# Designing a nanobody against a Chromohalobacter DUF2218 protein

The target is a DUF2218 domain-containing protein from Chromohalobacter.

Target sequence: MPVSHAVVPTTSGSRYINRLCKHWQHKLNVAHDEHQGRVEFDTGVCRLRAEPDALHLSLEAVDAEAREHLEHVVAVHLVRMASREDVDVAWRRDDA

Starting nanobody, numbered sequentially along the chain: QVQLQESGGGLVQAGGSLRLSCAASGRDFIPSQMGWYRQAPGKEREFVATITLPGRTNYADSVKGRFTISRDNAKNTVYLQMNSLKPEDTAVYYCAATDDTHLPRGTGPSDYDYWGQGTQVTVSS

Predicted complex (target, then binder):
Amino acid sequence: MPVSHAVVPTTSGSRYINRLCKHWQHKLNVAHDEHQGRVEFDTGVCRLRAEPDALHLSLEAVDAEAREHLEHVVAVHLVRMASREDVDVAWRRDDA
Amino acid sequence: QVQLQESGGGLVQAGGSLRLSCAASGRDFIPSQMGWYRQAPGKEREFVATITLPGRTNYADSVKGRFTISRDNAKNTVYLQMNSLKPEDTAVYYCAATDDTHLPRGTGPSDYDYWGQGTQVTVSS
Repeated sequence: MPVSHAVVPTTSGSRYINRLCKHWQHKLNVAHDEHQGRVEFDTGVCRLRAEPDALHLSLEAVDAEAREHLEHVVAVHLVRMASREDVDVAWRRDDA
Repeated sequence: QVQLQESGGGLVQAGGSLRLSCAASGRDFIPSQMGWYRQAPGKEREFVATITLPGRTNYADSVKGRFTISRDNAKNTVYLQMNSLKPEDTAVYYCAATDDTHLPRGTGPSDYDYWGQGTQVTVSS
């Protein structure tokens, strides 16, 4: 399965996990706590993990088209929710 | 609560240009696919153009080379640049959008979750 990763420099990772997961929890299968999140889309899974200075993201998708789509879905929502800071989500693909 | 609002319609001479805009309201809503459809009096609503979140576009044969769809995800807005307009382009143009949780699968009207009220485009000879 295609996989992508991103490391977002931020001290607000737990807050972003909470906001992203609460956004989708009424539509999708979502689990989260203060340090981790998991969001199950119909074509893939996004995992989030908060460290003190970084938010780690991973995407596992059914195919390359779904991976590209989910990369954009997660990134644009995170940027929107990070209104207090400039967040840059740079995806790195495992099979580059 | 998602609402779509079209703008930019009007009267234009054949050969002219118009740019339609459609804004989706909602800070936490970024559609997976947006599109433009049109309906002339007495006809069925027809596909014009679609664009996905990554920017993949699709056009009806009747508008290829004349119309360009684009989107601005920061503003939740989709645009339709219409060039070389013809009288047969006269119609009410509708904006459509899907949810943010599904990979887009088609261009049919039934594949869309949200619709605007429409904006009139009239092309005179």

All structures and binding outcomes here are computed predictions, not measurements.

## 1. What does D100E do in CDR3?

Result: The replacement is predicted to be neutral, so the starting design remains the baseline. Like aspartate, glutamate hydrogen bonds to target H23, W24 and H77 and forms a salt bridge with target K27. Some contacts shift elsewhere, but the site appears to accept a longer side chain that keeps the carboxylate.

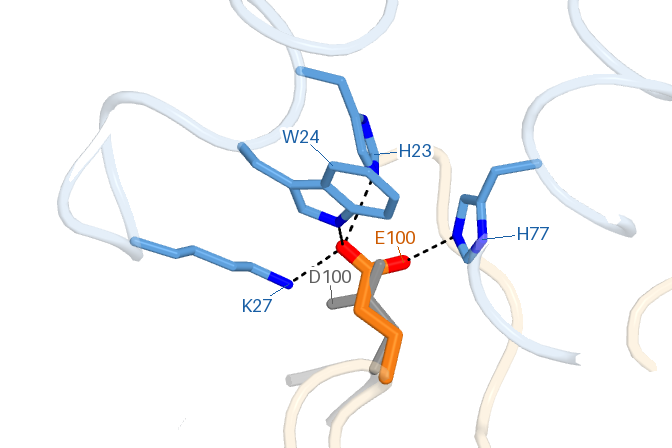
D100E beside target H23, W24, K27 and H77, with the old side chain in gray, the new one in orange and target residues in blue. These views use one predicted model apiece and draw its polar contacts as dashes; the description keeps to bonds found in a majority of the models.

## 2. How does D100I fare at the same position?

Result: Predicted affinity is far lower. The mutant cannot be placed on the target with confidence, so its contacts are unknown. Isoleucine's side chain can form neither the hydrogen bonds nor the salt bridge of aspartate, which is the likely cause.

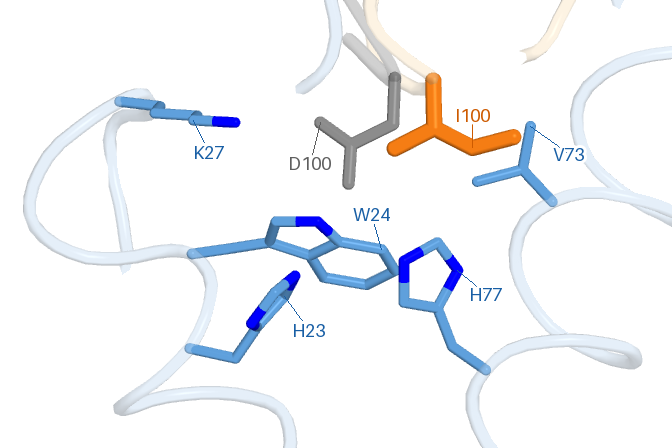
D100I with target H23, W24, K27, V73 and H77.

## 3. What happens with I30V in CDR1?

Result: This mutant ranks higher and becomes the baseline. Isoleucine rests against target V76, H77 and R80. Valine gives up R80, keeps the others and adds a backbone hydrogen bond to H77. The smaller side chain may let the loop settle closer to the target helix.

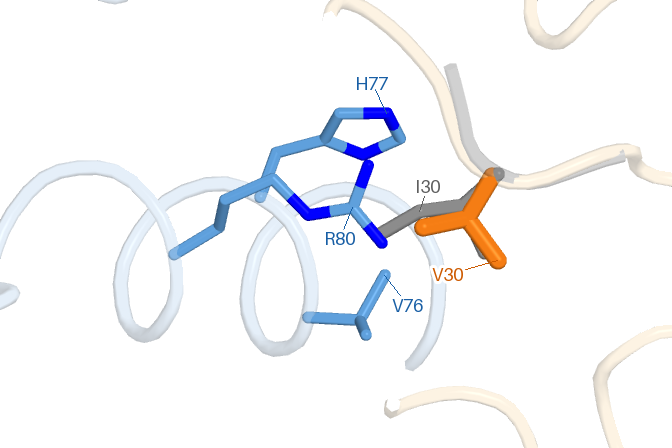
I30V with target V76, H77 and R80.

## 4. What is the effect of H102F in CDR3?

Result: The mutant is predicted to bind far worse. In the baseline, histidine only grazes target D42 and H69. Phenylalanine presses against D42, while hydrogen bonds from binder V30 to target H77 and binder D100 to target W24 disappear. A nonpolar ring probably suits this acidic neighbor poorly and may disturb the wider fit.

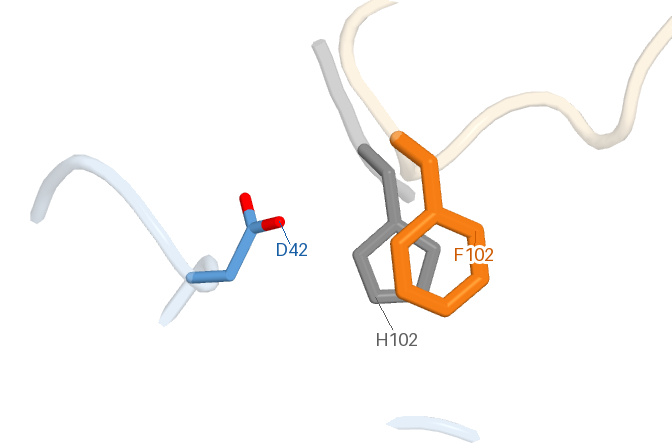
H102F beside target D42.

## 5. How does L53V in CDR2 compare?

Result: It ranks lower. Leucine spans target H72, V73 and V76, whereas valine reaches only H72. The shorter side chain seems to leave a hydrophobic patch on the helix less well covered.

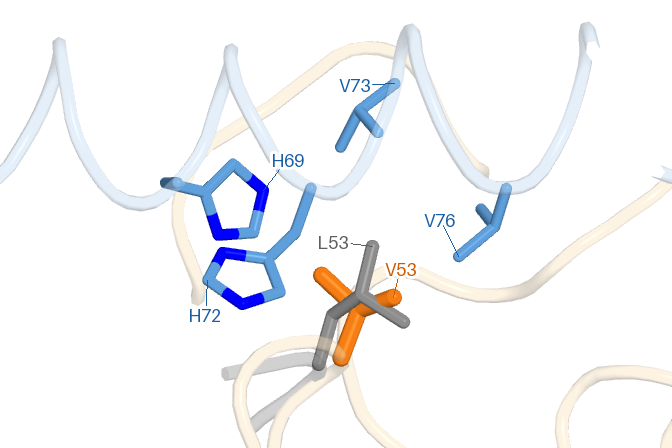
L53V with target H69, H72, V73 and V76.

## 6. What does L103S change in CDR3?

Result: Predicted affinity is about the same, and the baseline keeps leucine. Serine exchanges packing against target A66 and H69 for hydrogen bonds to target D42 and T43, including a backbone bond to D42. Binder P104 now touches target H69, and the gains and losses plausibly cancel.

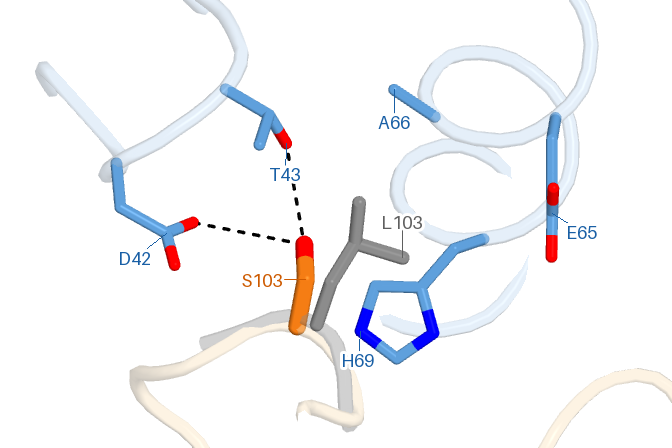
L103S with target D42, T43, E65, A66 and H69.

## 7. And what about L103V?

Result: This replacement is also predicted to be neutral and is not kept. Valine preserves leucine's contacts with target A66 and H69 and adds target T43. Binder position 103 appears to tolerate smaller side chains, whether polar or not.

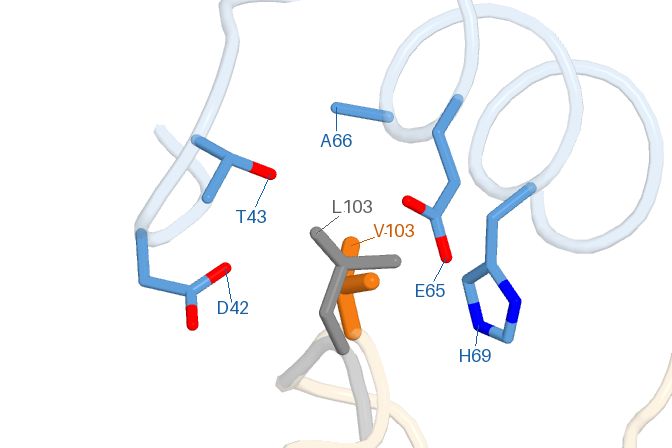
L103V with target D42, T43, E65, A66 and H69.

## 8. What follows from R105Y in CDR3?

Result: The mutant ranks far lower. Neither arginine nor tyrosine holds a lasting contact with the target, so local contacts do not explain the drop. The effect may be indirect, since binder D28 and V30 lose their backbone hydrogen bonds to target H23 and H77, respectively.

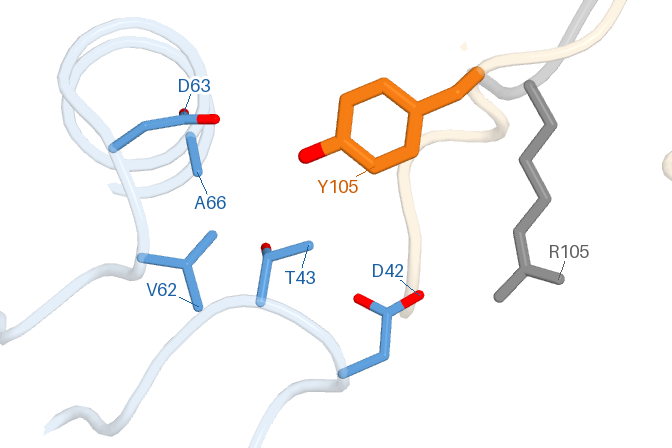
R105Y with target D42, T43, V62, D63 and A66.

## 9. How does L103Y fare in CDR3?

Result: The replacement is predicted to be beneficial and joins I30V in the baseline. Tyrosine retains leucine's packing against target A66 and H69 and extends it to target T43 and E65. It also hydrogen bonds to E65 and, through its backbone, to target D42. Combining packing with polar bonds may be what sets it apart from serine and valine.

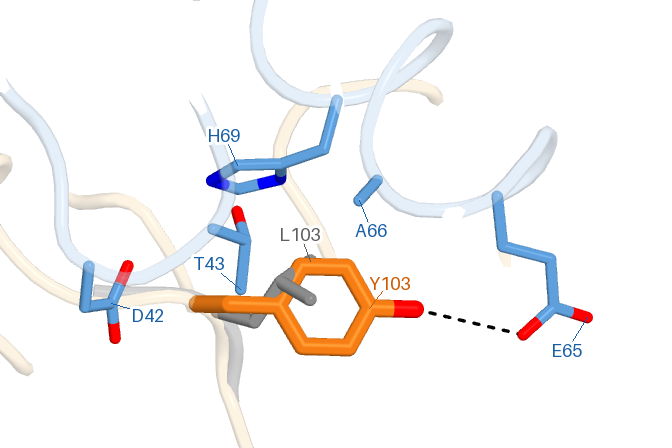
L103Y with target D42, T43, E65, A66 and H69.

## 10. What does T98V do at the base of CDR3?

Result: Predicted affinity is far higher, and this mutant becomes the baseline. Neither threonine nor valine steadily touches the target. Elsewhere, binder D28 gains a salt bridge with target R80 and binder Y114 a hydrogen bond to target K27, although binder R27 also approaches that lysine's like charge. Exchanging a hydroxyl for a methyl may change how the loops sit, but that is an inference.

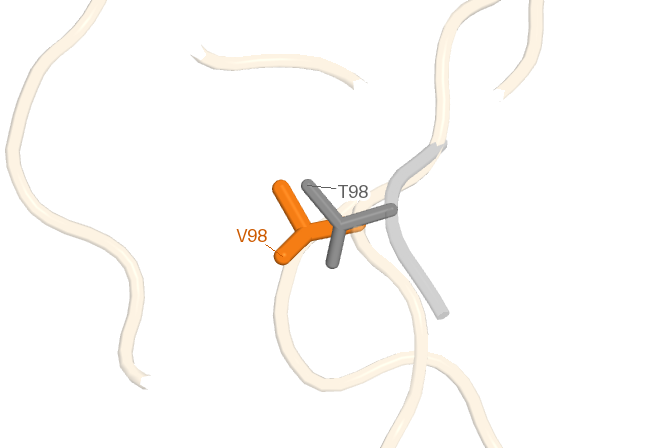
T98V, with no target residue near enough to be drawn.

## 11. What is the effect of S32P in CDR1?

Result: The mutant is predicted to bind worse. Serine hydrogen bonds to target H69, while proline only leans against it. Binder D28 and F29 also lose their links to target R80. Both the missing hydroxyl and proline's constrained backbone could contribute.

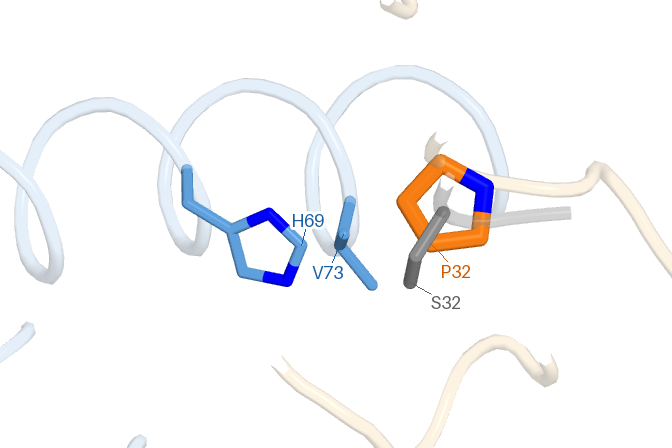
S32P with target H69 and V73.

## 12. How does D100Q in CDR3 compare?

Result: It ranks far lower. Glutamine reproduces aspartate's hydrogen bonds to target H23, W24 and H77, so the local contacts look much alike. Yet the similarly sized glutamate is tolerated in the starting design, which suggests that this site needs the negative charge as well as the hydrogen bonds.

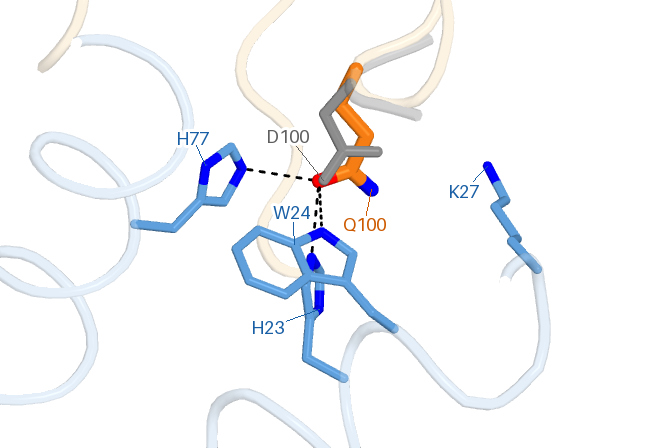
D100Q with target H23, W24, K27 and H77.

## 13. What happens with L53S in CDR2?

Result: Predicted affinity is lower. Serine offers a hydrogen bond to target H72 in place of leucine's packing across target H72, V73 and V76, and binder S32 loses its bond to target H69. As with L53V, the likely cost is reduced hydrophobic coverage of the helix.

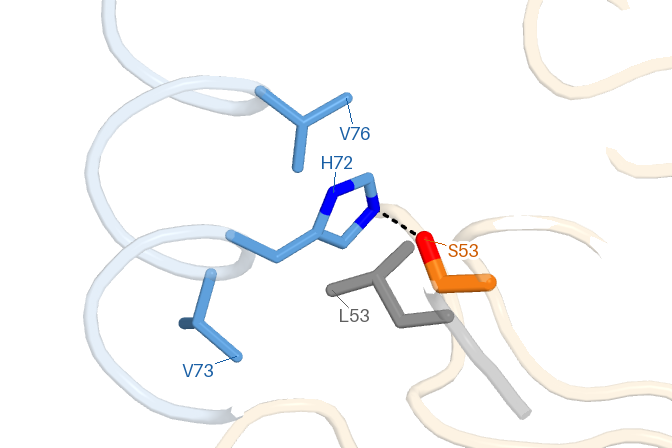
L53S with target H72, V73 and V76.

## 14. What does D99W change in CDR3?

Result: The replacement is predicted to be strongly deleterious. Aspartate forms a salt bridge with target K27, whereas tryptophan merely lies against it. The salt bridge from binder D28 to target R80 goes too. Lost charge pairing and added bulk may both matter, and this mutant cannot separate them.

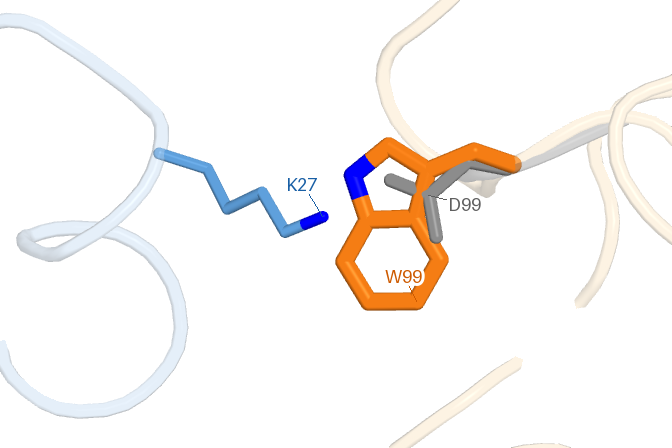
D99W beside target K27.

## 15. How does S32E fare in CDR1?

Result: This mutant is predicted to bind far worse. Glutamate keeps serine's hydrogen bond to target H69 and adds packing there, so those contacts do not account for the outcome. Other CDR1 contacts rearrange, with binder D28 pairing with target R19 instead of R80. A long, charged side chain may displace the loop.

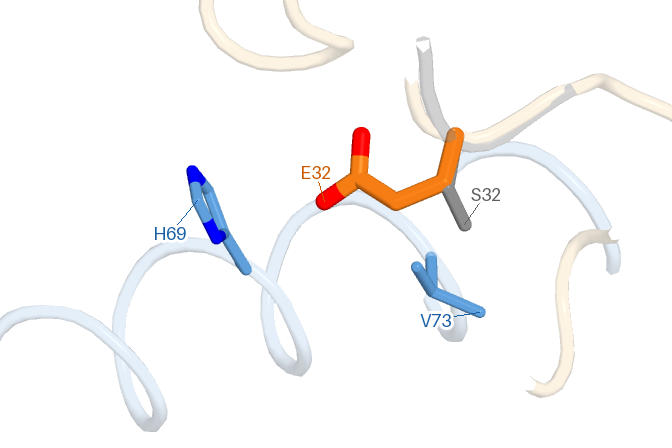
S32E with target H69 and V73.

## 16. What follows from Y114R at the end of CDR3?

Result: The mutant ranks lower. Tyrosine hydrogen bonds to target K27, while arginine puts a positive charge beside that lysine. Repulsion is a plausible contributor, along with loss of the salt bridge between binder D28 and target R80.

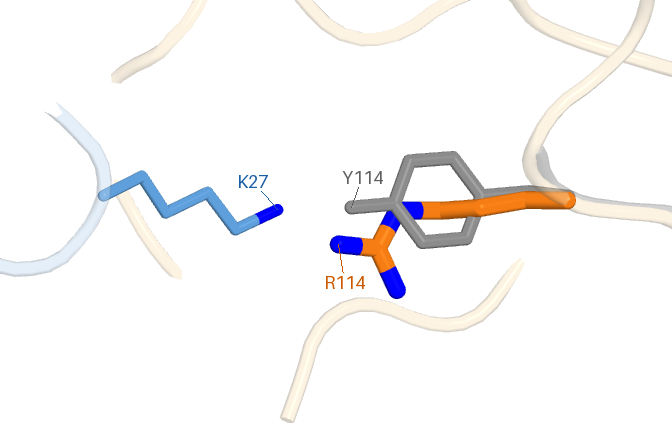
Y114R beside target K27.

## 17. What does P54Y do in CDR2?

Result: The replacement is predicted to be deleterious. Both residues sit against target H72, so the larger ring finds no new partner, and binder R56 loses its salt bridge with target E68. Proline may hold CDR2 in a shape that supports this pairing.

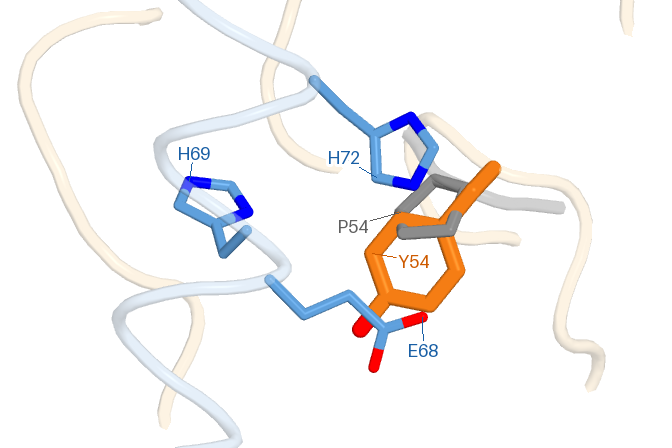
P54Y with target E68, H69 and H72.

## 18. What is the effect of D28N in CDR1?

Result: Predicted affinity is essentially unchanged, and the baseline keeps aspartate. Asparagine trades the salt bridge with target R80 for a hydrogen bond and adds a backbone bond to target H23. A neutral polar residue seems sufficient here, so losing this salt bridge is unlikely to explain the drops in other mutants by itself.

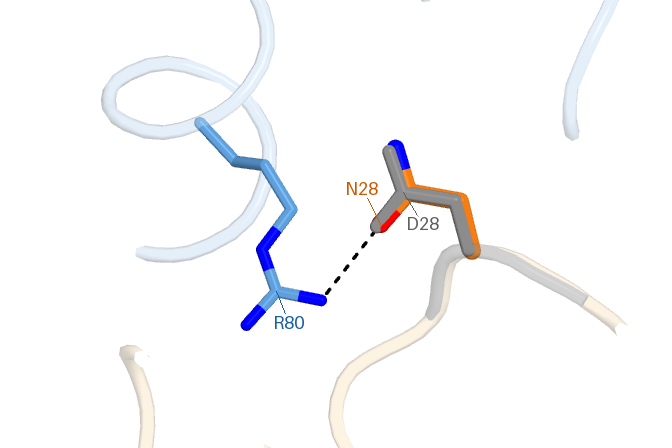
D28N beside target R80.

## 19. How does Y114S in CDR3 compare?

Result: It ranks far lower. Tyrosine's hydrogen bond to target K27 disappears, and serine makes no stable target contact. Binder D28 again loses its salt bridge with target R80. Since both serine and arginine fall short, tyrosine may supply reach toward the lysine as well as a ring that supports the loops.

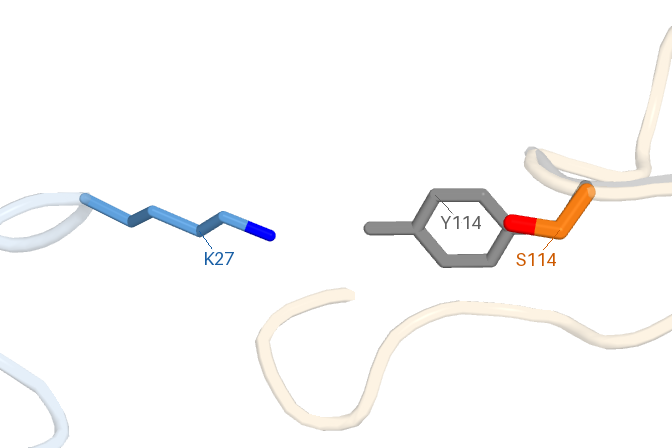
Y114S with target K27.

## The final design and what this target wants

The best design carries I30V, T98V and L103Y. It ranks far higher than the start, and its interface is predicted with confidence.

Final sequence: QVQLQESGGGLVQAGGSLRLSCAASGRDFVPSQMGWYRQAPGKEREFVATITLPGRTNYADSVKGRFTISRDNAKNTVYLQMNSLKPEDTAVYYCAAVDDTHYPRGTGPSDYDYWGQGTQVTVSS

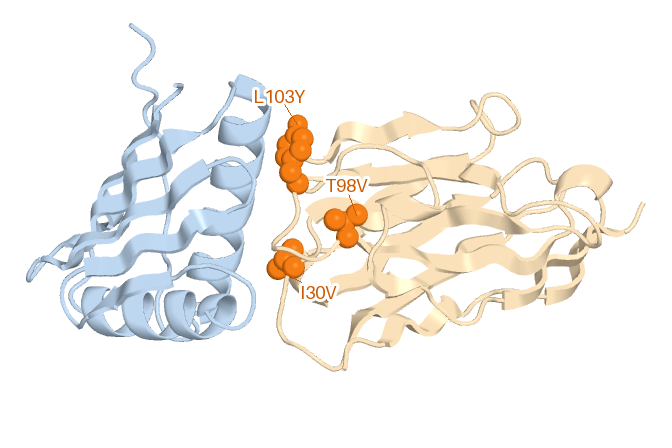
The final complex, with the target in pale blue, the binder in pale orange and the side chains that differ from the start as orange spheres.

The predictions favor an acidic anchor in CDR3. Binder position 100 needs a carboxylate facing target H23, W24 and H77, and neither an amide nor a hydrophobic side chain substitutes for it. Nearby, target K27 is best served by aspartate at binder position 99 and tyrosine at 114.

Along the target helix bearing H69, H72, V73 and V76, the predictions favor closely matched sizes: valine at binder position 30, a small polar serine at 32, leucine's hydrophobic reach at 53 and proline at 54. Binder position 103 is tolerant but does best with tyrosine, which combines packing with a backbone bond to target D42. Position 28 can meet target R80 with either aspartate or asparagine.

Binder residues with little or no direct contact matter too, with valine preferred at 98, histidine at 102 and arginine at 105. The predictions argue against removing the negative charge at 100, shortening 53, placing a positive charge at 114, or introducing large aromatic side chains at 54, 99, 102 and 105.